Interviewer: The target is a DUF892 family protein from Alphaproteobacteria.

Target sequence: MTDNIQEFATKARHTPTNKKLSDSQSDESRSLTEIMHRGIRKNGKFREKLTDYSHAFARGEKFDAMKAEMIIRDQFKEHYGETMNQMRLGLKERQENLPETAQKDAFEYARMIEPLIRDGDTMPFYRAYDYVGGALAEKLNITETGAKELMTMAYREIEGRELYDFGKALEKKFIVPEREAEQQAREVKREQTQSLKRT

Starting minibinder: QSILEELRRLFPGLSEEVIKFLAEILEMVKNGEDVDDGDDPEEQAFLIFRNIGDLKAYEQFMKIFDKFEDDDDDDDDRRRR

A model of the two together, with the target as the first chain:
Amino acid sequence: MTDNIQEFATKARHTPTNKKLSDSQSDESRSLTEIMHRGIRKNGKFREKLTDYSHAFARGEKFDAMKAEMIIRDQFKEHYGETMNQMRLGLKERQENLPETAQKDAFEYARMIEPLIRDGDTMPFYRAYDYVGGALAEKLNITETGAKELMTMAYREIEGRELYDFGKALEKKFIVPEREAEQQAREVKREQTQSLKRT
Amino acid sequence: QSILEELRRLFPGLSEEVIKFLAEILEMVKNGEDVDDGDDPEEQAFLIFRNIGDLKAYEQFMKIFDKFEDDDDDDDDRRRR
Repeated sequence: MTDNIQEFATKARHTPTNKKLSDSQSDESRSLTEIMHRGIRKNGKFREKLTDYSHAFARGEKFDAMKAEMIIRDQFKEHYGETMNQMRLGLKERQENLPETAQKDAFEYARMIEPLIRDGDTMPFYRAYDYVGGALAEKLNITETGAKELMTMAYREIEGRELYDFGKALEKKFIVPEREAEQQAREVKREQTQSLKRT
Repeated sequence: QSILEELRRLFPGLSEEVIKFLAEILEMVKNGEDVDDGDDPEEQAFLIFRNIGDLKAYEQFMKIFDKFEDDDDDDDDRRRR
């Protein structure tokens, strides 16, 4: 059954040109392949971006969009060892079959958000959440979106409060006053400088 | 309406052979068939349309494909093998 589909697909006009790229074309398609990979790791979606990038690549290189898409698909499969859809499905399967320790891991990662906000890097909650969520996604080999959801659920279950509300309270406690103090100091320094110039 | 009848309606310019291949692809997606045997219906759909050379039909079909993936995931607890 799939053999007939595969036979029809491989009898497709085999373009022996799929590896005859200039250095510039090869560099661009590799960059697009990496962008596609990052998008799949982020939320498991790739179709709309693949279409958009294939059209842009084709337009810049004056070949058709299906050739552009074939180049990106071939480079992705060559570089990552699987198709974009296989990678998406693998991420989904792992997220649906998380180990029993995943809740503990997610909670421990959610706890890392507080020092990122508190300890003076002026990292707002959304950046700390993205940073820690990315690290958890790598640890569990799931999407970043899935890791963030897992952190949020684990924190809610264990702490009995919403991670977002806690993060916003940390911002209000540590970041907003620091920013206001810095702005006031800059205004005082500017006014002092202008006063000295007048005298 | 059956998958075949919808595909004939949406893609009247495609041959019956191609319509049947696309229907098989959507059935594989609907049934949640395991891709660990190396078959990837998403890549097969691309290769079919690359063979035909019909970009517009390809892009229209992949919107349908993506919708089947999302909707059938919500119902995959009804899958039986």

All structures and outcomes here are computed predictions, not laboratory measurements.

How does the mutant D39H+E42Y+E69D fare?

Designer: It ranks worse than the starting design, which remains the running best. In binder helix 3, Glu42 forms salt bridges with target Arg47 and Arg73; tyrosine keeps the packing but offers just a hydrogen bond to Arg73. Binder His39 adds a hydrogen bond to target Thr2, and position 69 switches from target Arg88 to Arg47. Losing the charge at 42 is a plausible cause, though the edits aren't separated.

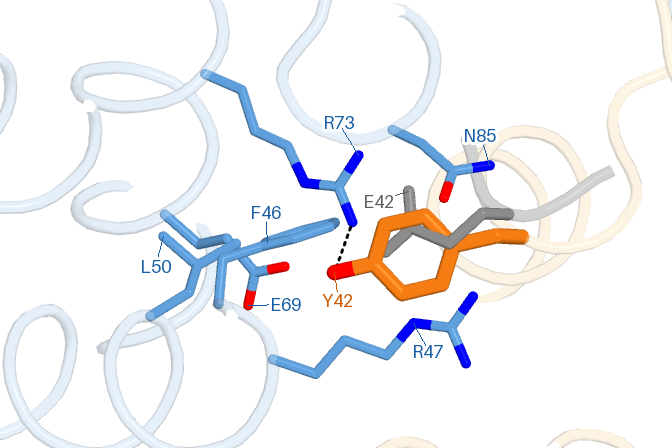
E42Y near target Phe46, Arg47, Arg73 and Asn85, with the old side chain gray, the new one orange and target residues blue. Only one of the repeated predictions is pictured each time, with dashes for its possible hydrogen bonds; the text follows the consensus of the predictions, so the two can differ.

Interviewer: What about D39M?

Designer: It ranks about the same. This binder loop residue moves from target Thr2 to Gln6, and binder Asn51 loses its hydrogen bond to the target backbone. The charge at 39 seems dispensable, but the edit isn't kept.

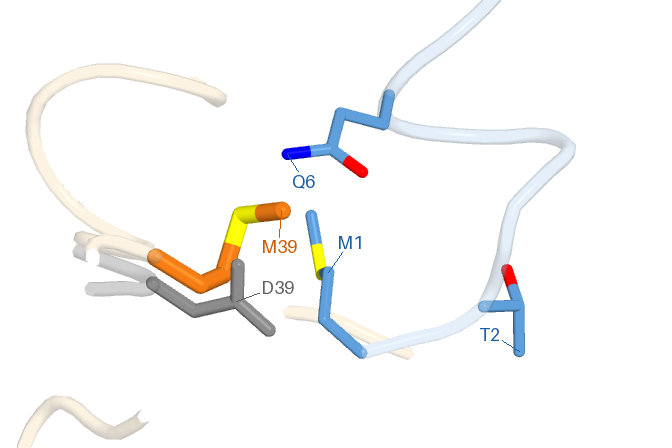
D39M beside target Met1, Thr2 and Gln6.

Interviewer: And R50Y, in helix 3?

Designer: The modelled interaction gets stronger, making this the running best. Binder Arg50 rests against target Met70, whereas tyrosine also reaches Met66 and Arg13. An aromatic ring probably suits these methionines, and it removes a positive charge near the target's arginine.

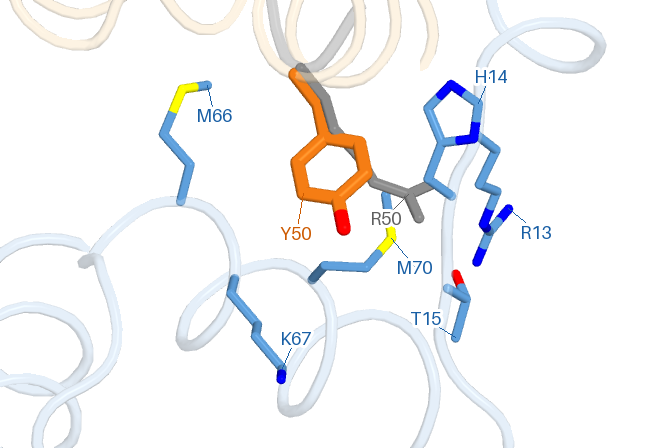
R50Y with target Arg13, Met66, Lys67 and Met70.

Interviewer: From there, what does E43D+I48M+Y50E do?

Designer: It brings a large predicted loss. Beforehand, binder Glu43 pairs with target Lys77, Ile48 lies against target Ile5 and Phe8, and Tyr50 covers the methionines. The mutant can't be placed reliably on the target, so its contacts are unknown. Glutamate seems ill suited to that nonpolar patch, but any of the edits could contribute.

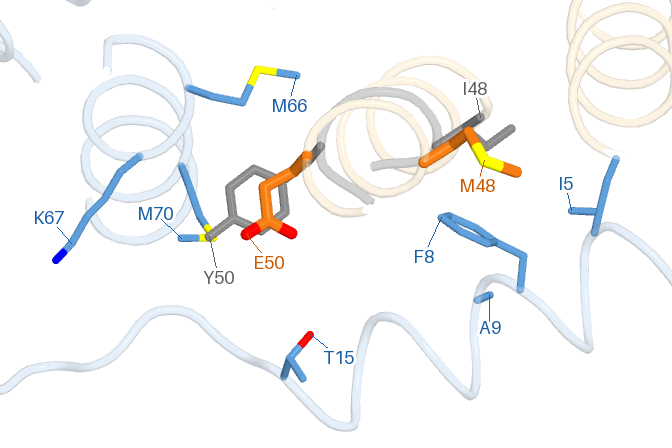
Y50E and I48M with target Ile5, Phe8, Met66 and Met70.

Interviewer: What happens with R81Q?

Designer: The ranking is essentially unchanged, and the edit is dropped. Neither side chain makes a lasting target contact from the binder's C-terminal end.

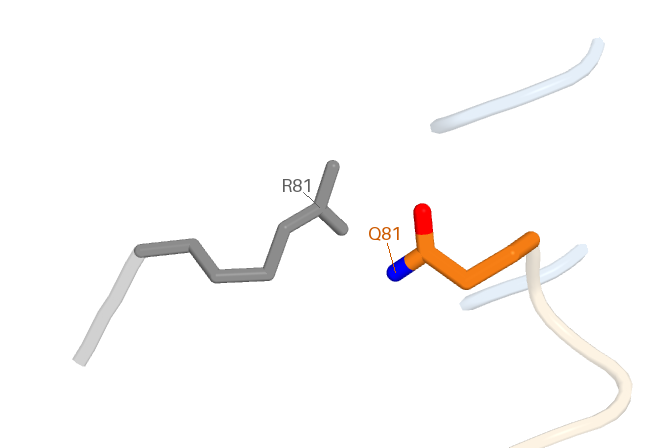
R81Q, with the old binder laid onto the new pose and no target residue close enough to draw.

Interviewer: How about I25M+E42M+F46E?

Designer: It is far inferior by the score. Binder Phe46, in helix 3, nestles among target Met66, Glu69, Met70 and Arg73. Glutamate gives up that packing and sits near target Glu69, where like charges probably repel. Binder Met42 can't keep the arginine salt bridges, position 25 in helix 2 loses its faint touch on target Ile5, and the binder shifts.

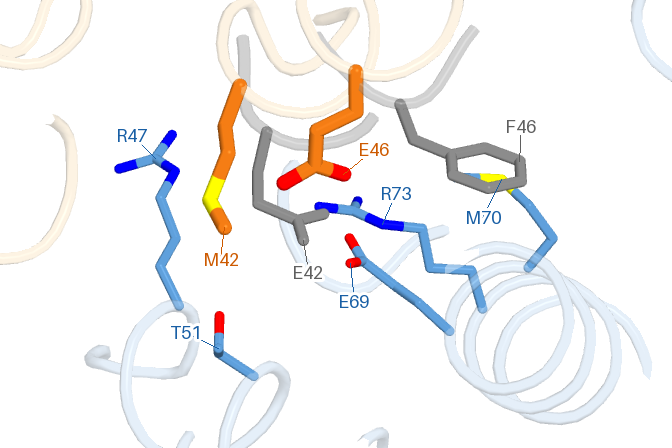
E42M and F46E near target Arg47, Glu69, Met70 and Arg73, with the old binder laid onto the new pose.

Interviewer: What does D40S do?

Designer: It performs about equally in silico. In the binder loop, Asp40 hydrogen-bonds to target Thr83 and Asn85. Serine keeps the Asn85 bond, while binder Glu43 gives up target Lys77 and bonds to Thr83, which may compensate. Asp40 stays.

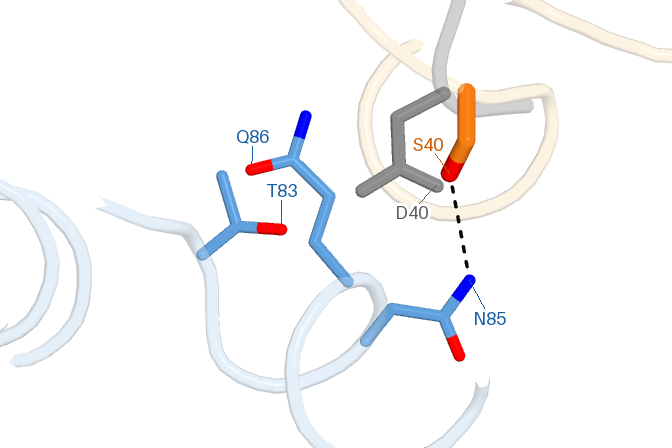
D40S beside target Thr83, Asn85 and Gln86.

Interviewer: And D36H+M62W+D73W?

Designer: That ranks far worse. Binder loop position 36 loses a backbone hydrogen bond with target Gln86. Trp62, in helix 4, meets target Arg47 as methionine does, and Trp73 makes new contacts from the tail with target Asn43, Gly44, Gln95 and Thr143. However, the binder moves, and its Phe21 leaves target Asn4 and Phe8. The bulky rings may favor a placement that sacrifices existing packing.

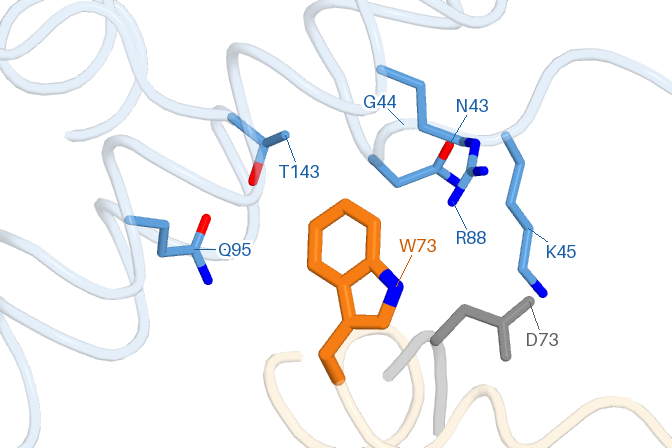
D73W with target Asn43, Gly44, Gln95 and Thr143.

Interviewer: What comes of F46Y?

Designer: The modelled interaction gets much weaker. Tyrosine keeps phenylalanine's neighbors and adds hydrogen bonds to the backbone of target Met66 and Met70, so the contacts don't explain the result. Perhaps burying a hydroxyl in this snug site costs more than those bonds repay.

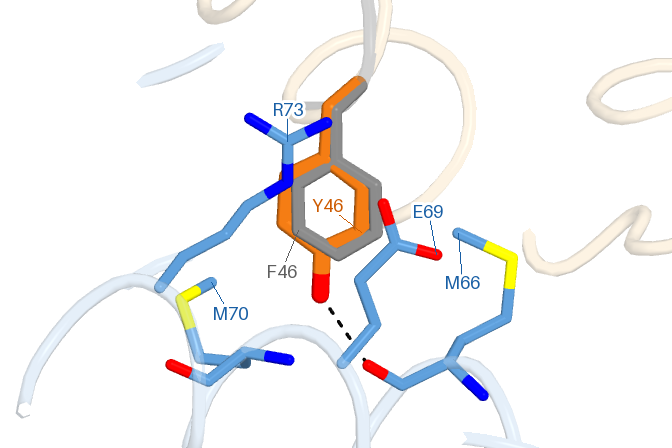
F46Y among target Met66, Glu69, Met70 and Arg73.

Interviewer: How does E24R+L47F+Y58L compare?

Designer: It underperforms badly in silico. Binder Tyr58, in helix 4, hydrogen-bonds to target Glu69 and Arg73; leucine retains only the contact with Met66. Binder Phe47 adds target Arg13 to leucine's Ala9 and Met70, while position 24 stops grazing the target's N-terminus. The missing hydroxyl may matter, as may crowding at 47, since neighboring binder Phe46 loses target Met66.

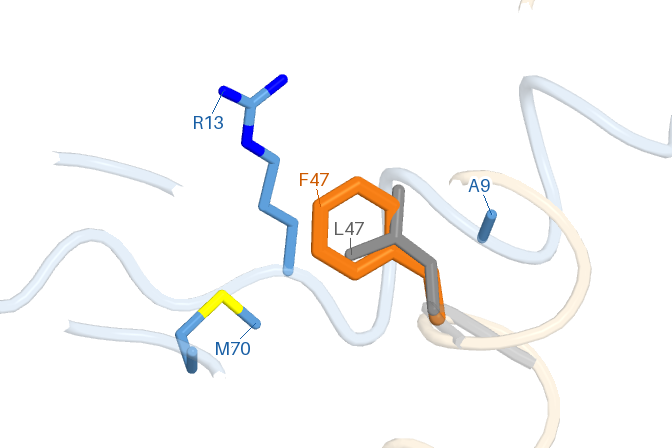
L47F with target Ala9, Arg13 and Met70.

Interviewer: What about F46L+D70G+D73N?

Designer: The predicted loss is large. Binder Leu46 still touches target Met66, Glu69 and Met70 but misses Arg73, and the binder settles differently. Binder positions 70 and 73 have no stable contacts before or after, so I suspect the lost ring, although glycine could also loosen helix 4.

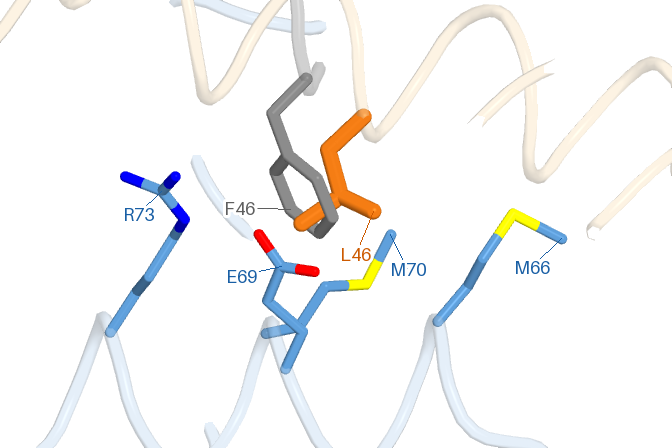
F46L among target Met66, Glu69, Met70 and Arg73.

Interviewer: And V35N+E42D+N51G?

Designer: It is roughly level by the score and isn't adopted. Binder Asp42 preserves the salt bridges to target Arg47 and Arg73, suggesting that a shorter acid suffices. Binder loop position 35 lets go of target Gln86 and Leu89, and Gly51 loses target Phe8. New contacts from binder Tyr50 to target Thr15 and Thr17 may offset that.

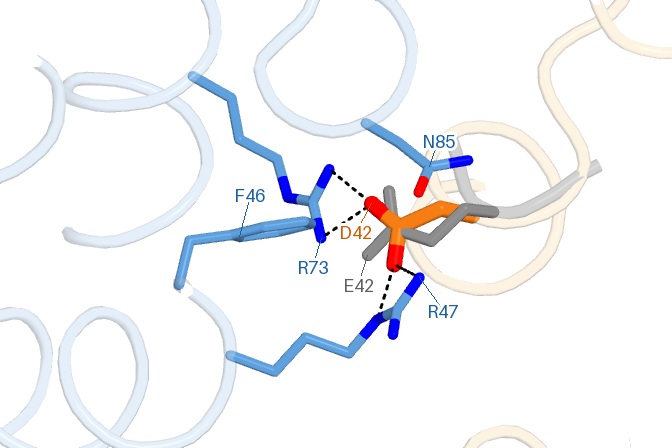
E42D with target Phe46, Arg47, Arg73 and Asn85.

Interviewer: What does D40L give?

Designer: No appreciable predicted gain or loss. Leucine gives up the hydrogen bonds to target Thr83 and Asn85 and merely brushes that surface. Together with the serine mutant, this suggests binder position 40 is tolerant. The running best stands.

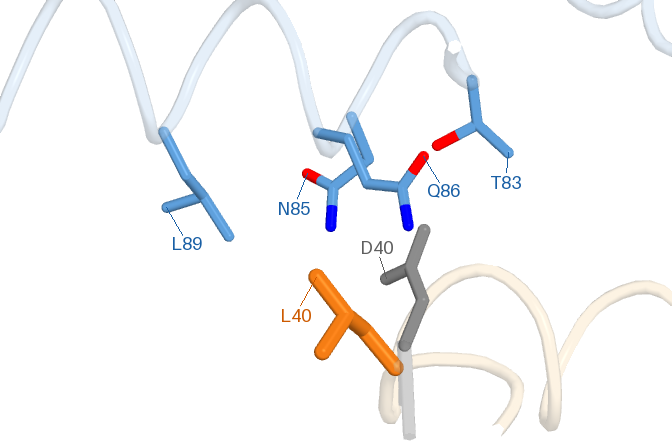
D40L near target Thr83, Asn85, Gln86 and Leu89.

Interviewer: And N51G alone?

Designer: It ranks about the same, so Asn51 stays. From binder helix 3, asparagine contacts target Phe8 and Ala12 and bonds to the Phe8 backbone; glycine only skims Ala12. That hydrogen bond apparently adds little, perhaps because water can replace it.

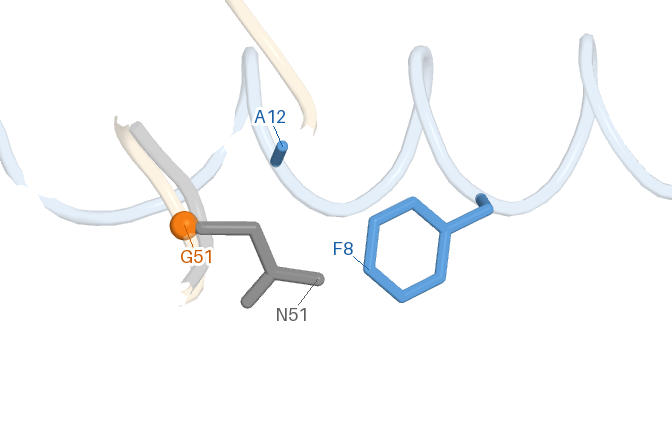
N51G beside target Phe8 and Ala12.

Interviewer: How does E42L+F49I+E59D do?

Designer: It is far inferior by the score. Binder Leu42 keeps only target Asn85, losing the arginine salt bridges, and the binder slips to a different placement. Binder Ile49 still grazes target Met66, and Asp59 still bonds to target His55. That points toward the missing acid at 42, though removing Phe49 could disturb the binder's own packing.

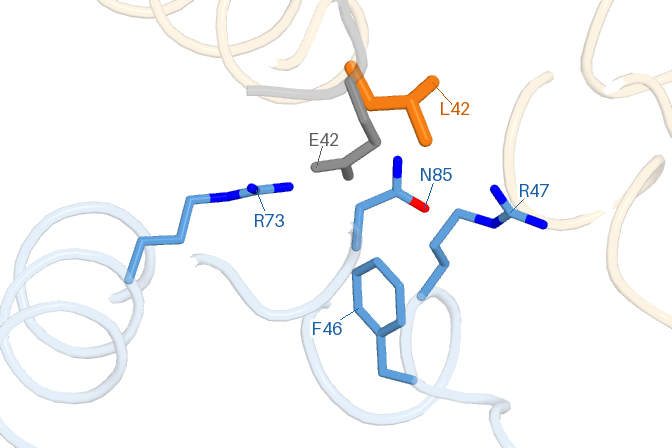
E42L with target Phe46, Arg47, Arg73 and Asn85.

Interviewer: What about E43S+Q44M+M62A?

Designer: The modelled interaction becomes far weaker. Binder Ser43 loses the salt bridge to target Lys77, Met44 adds target Gln6 to its Ile5 contact, and Ala62 hardly reaches target Arg47. The Lys77 bridge also disappears in the neutral mutants at position 40, so its loss alone seems insufficient. Thinner packing at 62 may contribute, but no edit is isolated.

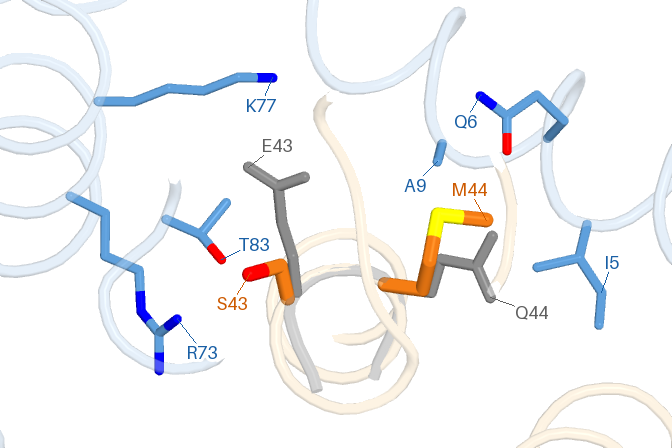
Q44M and E43S near target Ile5, Gln6, Arg73, Lys77 and Thr83.

Interviewer: What happens with E33K+E42D+L55Y?

Designer: It outperforms the running best in silico and replaces it. In binder helix 4, Leu55 touches only target Met66; tyrosine also spans Thr51, His55, Ala65 and Glu69, hydrogen-bonding to that glutamate. Binder Asp42 keeps the arginine bridges, and position 33 in helix 2 has no steady contact either way. Tyr55's broader fit is the likeliest reason, although it isn't tested alone.

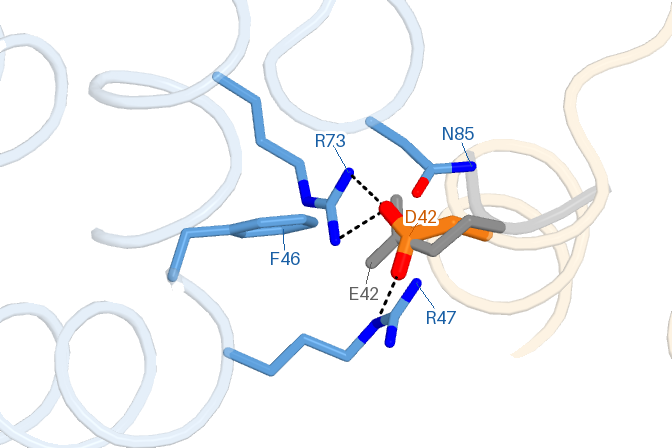
E42D beside target Phe46, Arg47, Arg73 and Asn85.

Interviewer: And K20E+E43D+E69Q?

Designer: It ranks about level and isn't carried forward. Binder position 20 stays off the interface, and the acid at 43 switches from target Lys77 to Arg73. Binder position 69 trades salt bridges with target Arg47 and Arg88 for a hydrogen bond to Asn85 and contact with Leu89. Binder Asp70 picks up Arg88, so neighboring acids may cover for one another.

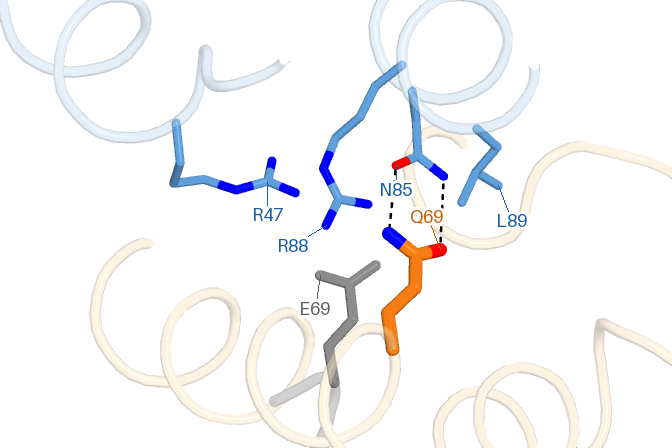
E69Q with target Arg47, Asn85, Arg88 and Leu89.

Interviewer: Which design is best overall?

Designer: The one carrying E33K+E42D+R50Y+L55Y. It ranks far better than the start, and its interface is predicted with confidence.

Final sequence: QSILEELRRLFPGLSEEVIKFLAEILEMVKNGKDVDDGDDPDEQAFLIFYNIGDYKAYEQFMKIFDKFEDDDDDDDDRRRR

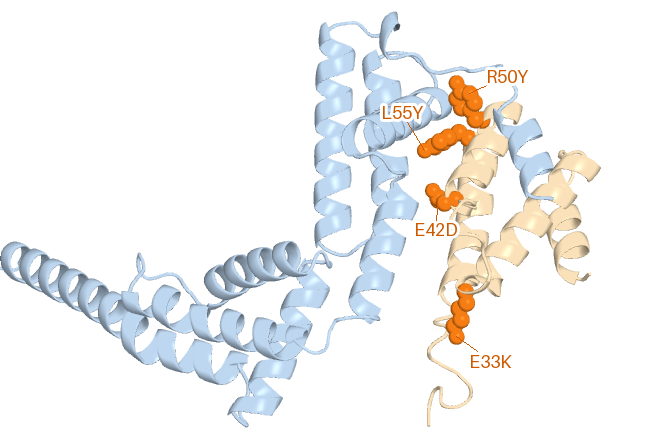
The whole final complex, with the target pale blue, the binder pale orange and side chains that differ from the start as orange spheres.

Interviewer: What does this target want from a binder?

Designer: The predictions favor aromatic side chains on binder helices 3 and 4 around target Met66, Glu69 and Met70. Position 46 prefers phenylalanine, and even an added hydroxyl brings a large predicted loss. Tyrosine is favored at 50 on the evidence of a single edit, and probably at 55 and 58, where it hydrogen-bonds to target Glu69.

They also favor an acid at binder position 42, either aspartate or glutamate, facing target Arg47 and Arg73. Every mutant without one ranks worse, though each carries other edits. The best design also keeps binder Phe21 and Ile48 against target Ile5 and Phe8, binder Leu47 against target Ala9 and Met70, and binder Met62 against target Arg47.

Binder positions 39, 40, 51 and 81 tolerate the single edits tried. The predictions argue against replacing binder Phe46, removing the charge at 42 and, less certainly, putting acids against the methionine patch or tryptophans at 62 and 73.